Designing a nanobody against a Vagococcus Se/S carrier-like protein

This site poses a problem of mixed chemistry: hydrophobic, polar and charged groups lie close together across a helix, strands and loops. A binder must cover the oily parts while compensating any polar group it strips of water. The target is a putative Se/S carrier protein-like domain-containing protein from Vagococcus, possibly just one domain of it.

Target sequence: MNEYYLLSFDSTHQAIKSETLLKGTDYTFRLIPTPGEITAGCGLTLKTEQDVHAIVDFLKERSITWHGLYQVISESGTKVYQEIK

Starting nanobody: QVQLVESGGGLVQAGGSLRLSCTASGYISSITVMAWYRQAPGKERELVAAITSEGLTFYADSVKGRFTISRDNTKNTVSLQMDSLKPEDTAVYYCNADVRRPSTGRYEEFWGQGTQVTVSS

Modelled complex:
Amino acid sequence: MNEYYLLSFDSTHQAIKSETLLKGTDYTFRLIPTPGEITAGCGLTLKTEQDVHAIVDFLKERSITWHGLYQVISESGTKVYQEIK
Amino acid sequence: QVQLVESGGGLVQAGGSLRLSCTASGYISSITVMAWYRQAPGKERELVAAITSEGLTFYADSVKGRFTISRDNTKNTVSLQMDSLKPEDTAVYYCNADVRRPSTGRYEEFWGQGTQVTVSS
């Protein structure tokens, strides 16, 4: 069972700021091209396999805004994208 | 409104260098990011490098260590130094600016006309 999270952004500015802030931490993440299956305001999306709520809380405390938060479950070659509220 | 004017494209041999420049004019005080994108024939446009108004940088994995983005705020110019060029870097390079409207918080993008970079083997 493969599971990861996506955090999409309203702007490239917020995505880059998020990357810079997170690089100072032990959190694991990558910026990837935004998948077509989710909505975003820019072409960069944060992907992580770790506890996404810890990352979200960290970014929120530092005034970062985002567009959407998604859980992605991939099994047997089928991906399901589920928005988290 | 923001206008972007690019320069510096051209033909270069593999292993060579080029420096692209992009100068912004108009309503530039609200620019939050200036960036370079590229598009090769038959491929989607991709973000190559970006620099924020605070000076934070981003580089695509394919160009890290070879390309350097810099910004001269006194001239409202962003530059992309491209070293160790490869044929795979051949593309039209576009300057891009993200603007955040202080009164509404809305984001808007502006694009340059594009400049061709061709890297021969």
């Amino acid at each position: 069972m493969n599971e990861y999270y996506l955090l999409s952004f309203d702007s490239t500015h917020q995505a880059i700021k998020s990357e810079t802030l997170l690089k100072g931490t032990d959190y694991t993440f990558r910026l990837i091209p935004t998948p077509g299956e989710i909505t975003a305001g820019c072409g960069l999306t944060l992907k992580t396999e770790q506890d996404v709520h810890a990352i979200v809380d960290f970014l929120k405390e530092r005034s970062i805004t985002w567009h959407g938060l998604y859980q992605v479950i991939s099994e047997s070659g089928t991906k399901v994208y589920q928005e988290i509220k | 409104q923001v206008q972007l004017v690019e320069s510096g494209g051209g033909l270069v041999q593999a292993g060579g260098s080029l420096r692209l420049s992009c100068t912004a004019s108009g309503y530039i005080s609200s620019i939050t990011v200036m960036a370079w994108y590229r598009q090769a024939p038959g491929k989607e446009r991709e973000l190559v490098a970006a620099i924020t108004s605070e000076g934070l940088t981003f580089y695509a994995d394919s160009v890290k260590g070879r390309f350097t983005i810099s910004r001269d705020n006194t001239k409202n110019t962003v530059s992309l130094q491209m070293d160790s060029l490869k044929p795979e870097d051949t593309a039209v390079y576009y300057c891009n600016a993200d603007v955040r409207r202080p009164s509404t918080g809305r984001y808007e993008e502006f694009w340059g006309q594009g400049t061709q970079v061709t890297v021969s083997s």

Numbering is sequential along each chain, not by an antibody scheme, and all mutations are in the binder. Every structure, gain, loss and tie below is computed rather than measured.

1. Which direction does predicted binding move with T to L at position 32 and E to N at position 109? Upward, making this the best design so far. In CDR1, L32 rests against target H13 just as threonine does. Position 109, in CDR3, makes no lasting contact either way. The contacts do not explain the gain, and neither mutation can be credited alone.

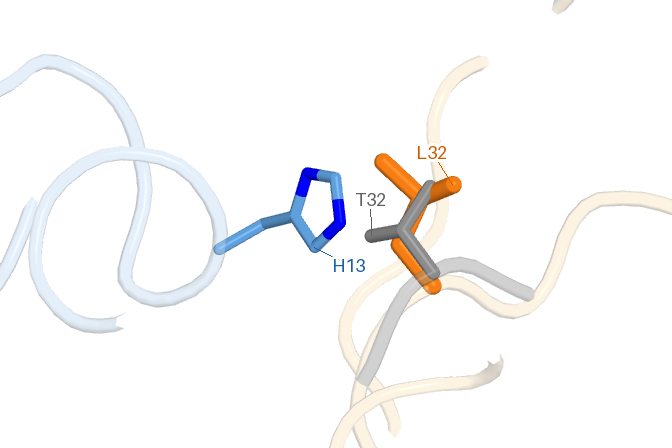
T to L at position 32 near target H13, with the old side chain gray, the new one orange and the target blue. In every panel, a dashed line is a polar contact in that particular model; the text follows the consensus of the predictions, so the two can differ.

2. Do L to T at position 32 and R to Y at position 100 compromise recognition of the target? No, predicted recognition is about the same, and neither is kept. Either residue at 32 leans on target H13, while CDR3 position 100 has no steady partner as arginine or tyrosine.

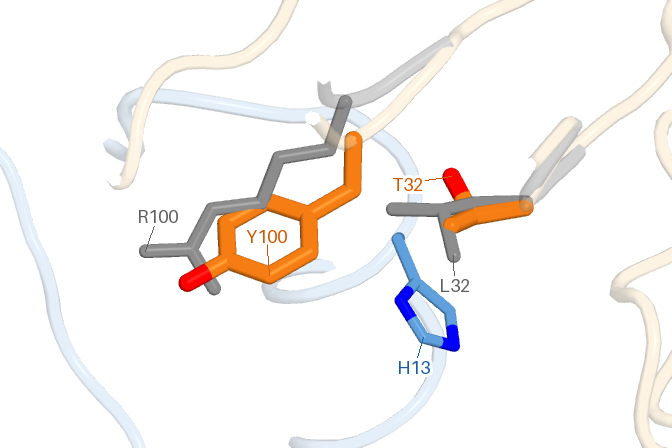
L to T at position 32 and R to Y at position 100, with target H13.

3. Does the mutant with F to A at position 58 gain or lose affinity? It loses a great deal of predicted affinity and is dropped. The CDR2 ring of F58 covers target I16, L31 and L44, a hydrophobic patch spanning helix and strands. With alanine, no reliable binding arrangement emerges, probably because a methyl group cannot fill that space.

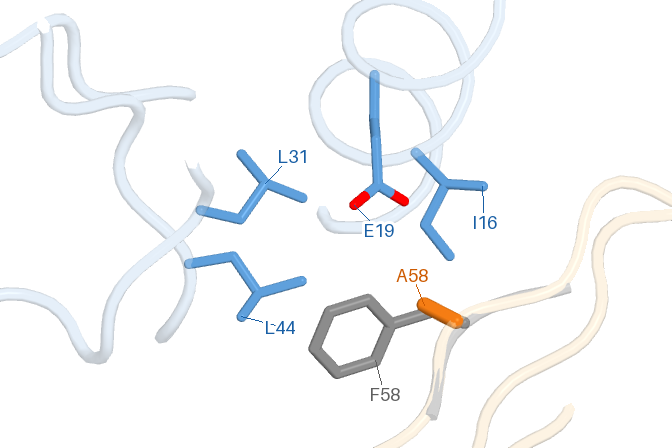
F to A at position 58, overlaid on the earlier pose, with target I16, E19, L31 and L44.

4. What follows for target engagement from L to T at position 32 and V to A at position 33? Stronger engagement is predicted, and this becomes the best design so far. T32 still meets target H13, and A33 retains valine's contacts with target T12 and H13. Binder D98 now touches and hydrogen-bonds to target S11, and binder Y37 bonds to the backbone of target G43. Binder L56 releases target K17, and binder Y107 releases target D10. Smaller side chains may allow closer seating, though neither mutation is tested alone.

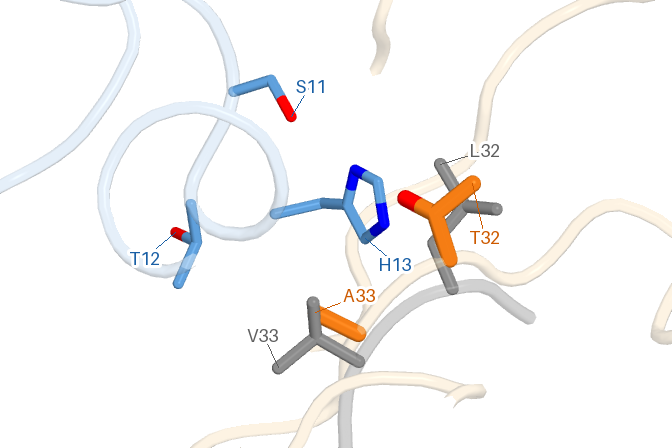
V to A at position 33 and L to T at position 32, with target S11, T12 and H13.

5. Which way does binding move with F to I at position 58? Downward in the prediction, so phenylalanine stays. Isoleucine keeps target I16 but loses L31 and L44. Binder Y37 trades target G43 for T12 and C42, while binder A33 slips off target T12. Hydrophobicity alone seems insufficient without the ring's reach.

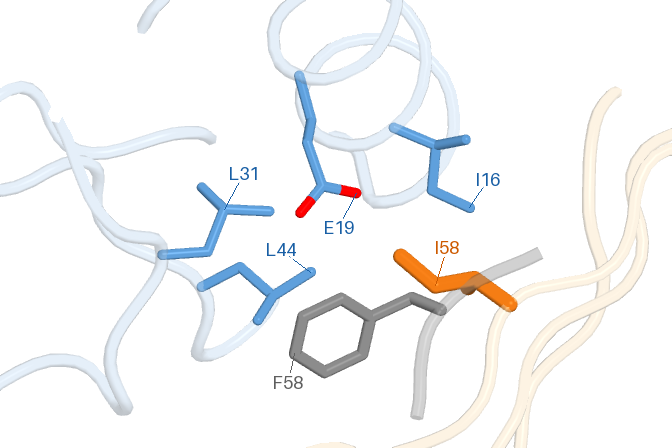
F to I at position 58, with target I16, E19, L31 and L44.

6. Does T to F at position 57 compromise recognition? No, computed recognition is essentially unaffected, and threonine stays. This CDR2 residue only grazes target I16 and E19, and phenylalanine merely brushes I16. The ring apparently finds little to cover.

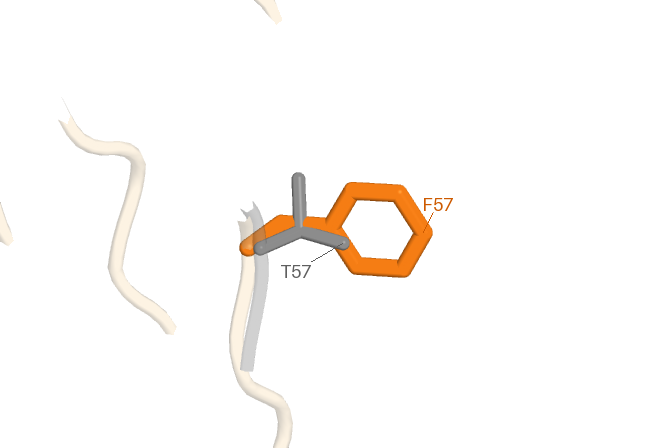
T to F at position 57, with no target residue near enough to draw.

7. Is affinity gained or lost with T to N at position 32 and A to I at position 50? Predicted affinity falls sharply, and both are discarded. The binder adopts another pose, with N32 leaving target H13 to skim T12 and C42. In CDR2, A50 lightly touches target T12 and I16, whereas I50 presses on target L44. Added bulk may force the shift, but the asparagine could also contribute.

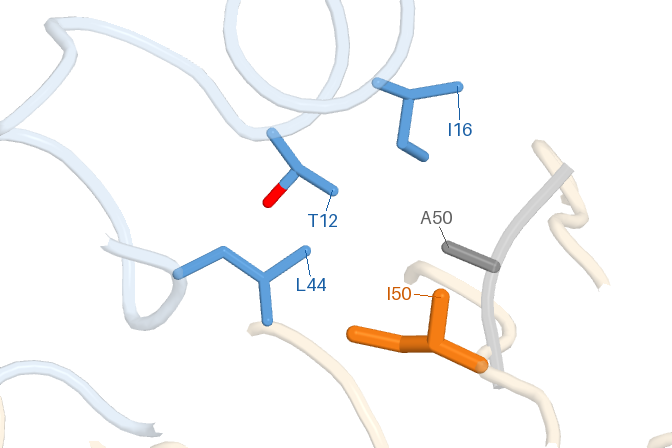
A to I at position 50, with target T12, I16 and L44.

8. What do T to Q at position 52 and F to I at position 58 mean for engagement? Weaker engagement is expected, and neither is kept. In CDR2, Q52 adds a hydrogen bond to target H13 but gives up threonine's contact with target I16, and binder E54 loses its own bond to that histidine. I58 again misses target L31 and L44. Since isoleucine alone also scores a predicted loss, glutamine need not be at fault, but it offers no rescue.

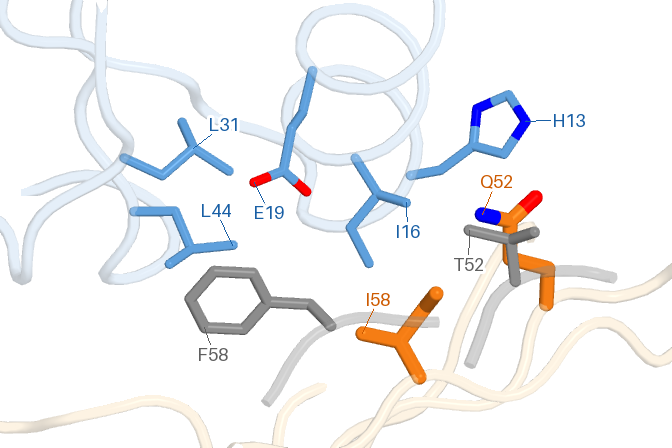
F to I at position 58 and T to Q at position 52, with target H13, I16, E19, L31 and L44.

9. Where does binding go with T to L at position 57 and D to S at position 98? Steeply downward in the model, so both are dropped. L57 remains marginal, near target I16. In CDR3, D98 hydrogen-bonds to target S11 and the backbone of T12 and H13, whereas S98 only grazes target G43 in an altered pose. Given that position 57 tolerates phenylalanine, the missing carboxylate is the likelier cause.

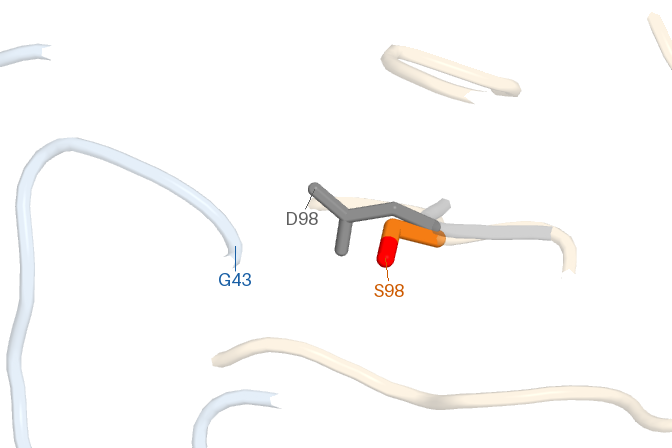
D to S at position 98, with the old binder overlaid on the new pose and target G43 drawn.

10. Does D to E at position 98 compromise recognition? No, predicted recognition improves, giving the best design so far. Glutamate preserves the bonds to target S11 and the T12 and H13 backbone, and also nestles against T12. Binder Y107 exchanges target Q14 for D10. These backbone groups begin a helix, where unpaired NH groups welcome a negative charge, and the longer side chain may reach them more comfortably.

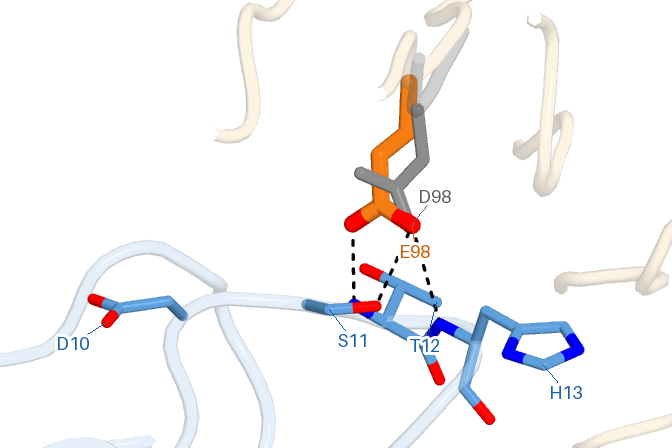
D to E at position 98, with target D10, S11, T12 and H13.

11. Does the mutant with T to R at position 52 and F to T at position 58 gain or lose affinity? The predicted loss is large, and it is set aside. T52 lies against target H13 and I16, and F58 covers the hydrophobic patch, but the mutant has no dependable pose. Removing the ring could suffice, although a long, charged arginine may also crowd the helix.

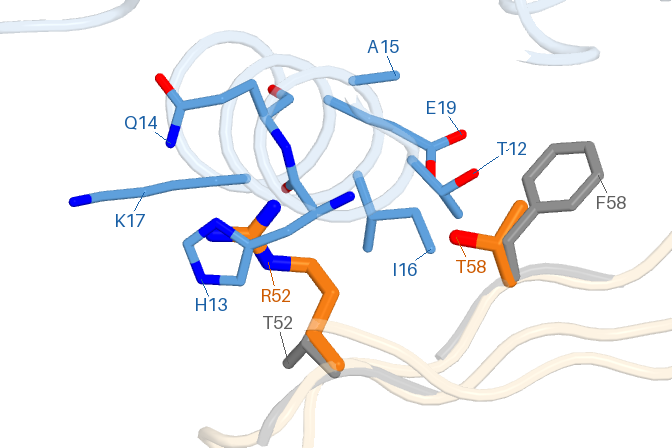
F to T at position 58 and T to R at position 52, overlaid on the earlier pose, with target T12 through K17 and E19.

12. What does E to V at position 98 do to engagement? Much weaker engagement is predicted, so glutamate stays. Valine hardly reaches target S11 and T12, and its side chain cannot accept hydrogen bonds. This single mutation supports the inference that the start of the helix needs a polar partner.

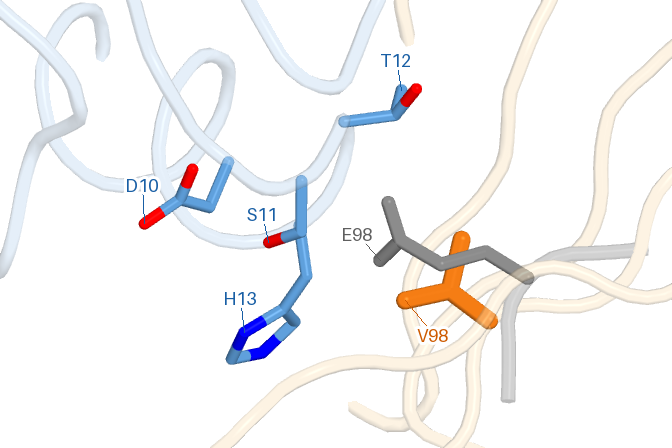
E to V at position 98, with target D10, S11, T12 and H13.

13. Which direction does binding take with E to D at position 54? Predicted binding stays roughly flat, and glutamate is retained. The shorter CDR2 side chain no longer lies against target H13 but still hydrogen-bonds to it, suggesting that the bond matters more than the length.

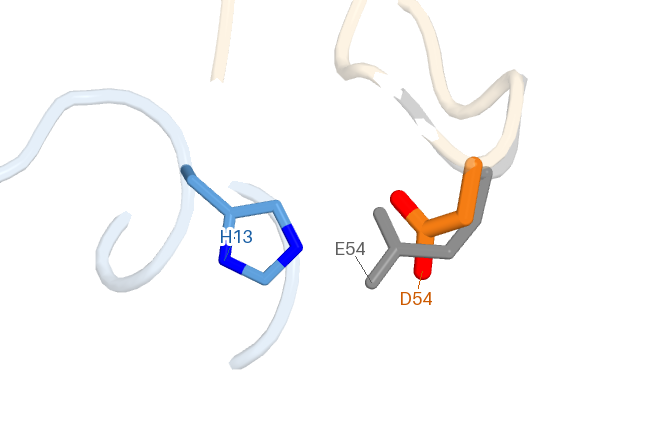
E to D at position 54, with target H13.

14. Do E to N at position 54 and Y to H at position 107 compromise recognition? Yes, predicted recognition suffers badly, and neither is kept. Neutral N54 loses the bond to target H13 and scarcely touches it. In CDR3, the smaller H107 keeps target S11 but loses D10, and binder E98 loses its bond to target S11. Either mutation, or both, could be responsible.

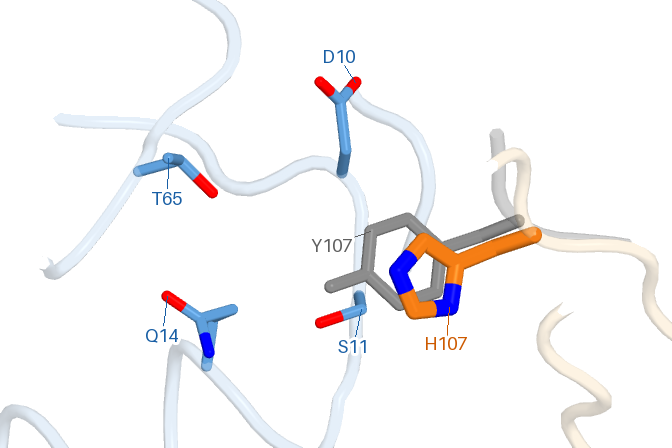
Y to H at position 107, with target D10, S11, Q14 and T65.

15. Does affinity rise or fall with T to A at position 32 and E to Y at position 98? It falls steeply in the prediction, and the mutant is dropped. A32 still meets target H13. Y98 leans on target S11 but forms none of glutamate's hydrogen bonds, and the salt bridge from binder D61 to target R30 disappears. New contacts, including binder L47 and A50 on target T12, do not compensate. The valine result points toward position 98 without clearing position 32.

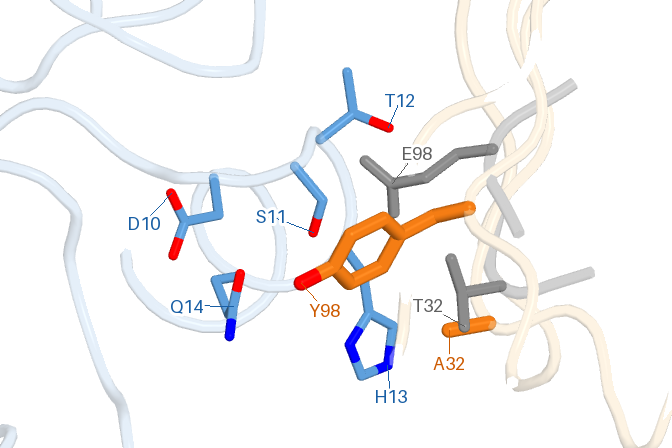
E to Y at position 98 and T to A at position 32, with target D10, S11, T12, H13 and Q14.

16. What is the consequence of T to K at position 57 for engagement? Probably little change, by the prediction, so threonine stays. Lysine only skims target I16 and forms no salt bridge with target E19, consistent with a position at the rim of the interface.

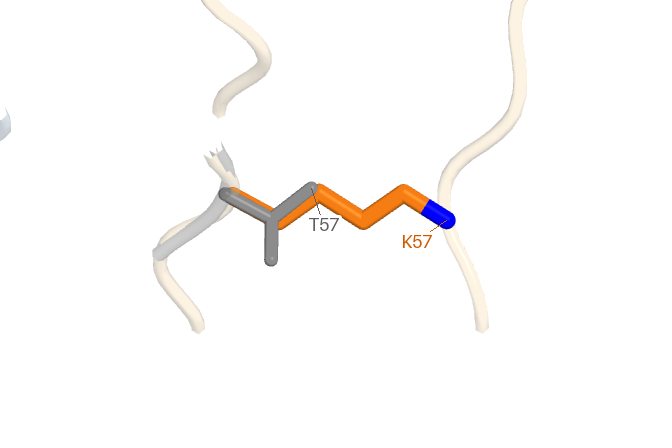
T to K at position 57, with no target residue close enough to show.

The overall best is mutant 10, which differs from the start by V to A at position 33, D to E at position 98 and E to N at position 109. It is predicted to bind far better than the starting nanobody, with moderate confidence in the modelled interface.

Final sequence: QVQLVESGGGLVQAGGSLRLSCTASGYISSITAMAWYRQAPGKERELVAAITSEGLTFYADSVKGRFTISRDNTKNTVSLQMDSLKPEDTAVYYCNAEVRRPSTGRYENFWGQGTQVTVSS

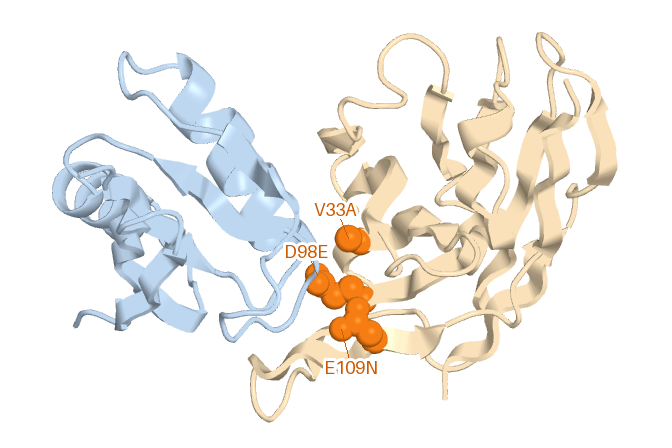
The whole final complex, with the target pale blue, the binder pale orange and side chains that differ from the start as orange spheres.

For this target, the predictions favor an aromatic ring at binder position 58, spanning target I16, L31 and L44, and a carboxylate at 98, preferably glutamate, meeting target S11 and the backbone of T12 and H13. Either acid serves at 54 beside target H13. With less direct evidence, they favor compact residues at 33, 50 and 52 and tyrosine at 107 over target D10 and S11. The framework supplies L47 against target L44 and D61 paired with target R30, though neither is tested by mutation. Position 57 tolerates an aromatic or charged side chain without benefit. Above all, the predictions argue against shrinking the side chain at 58 or removing the acid at 98.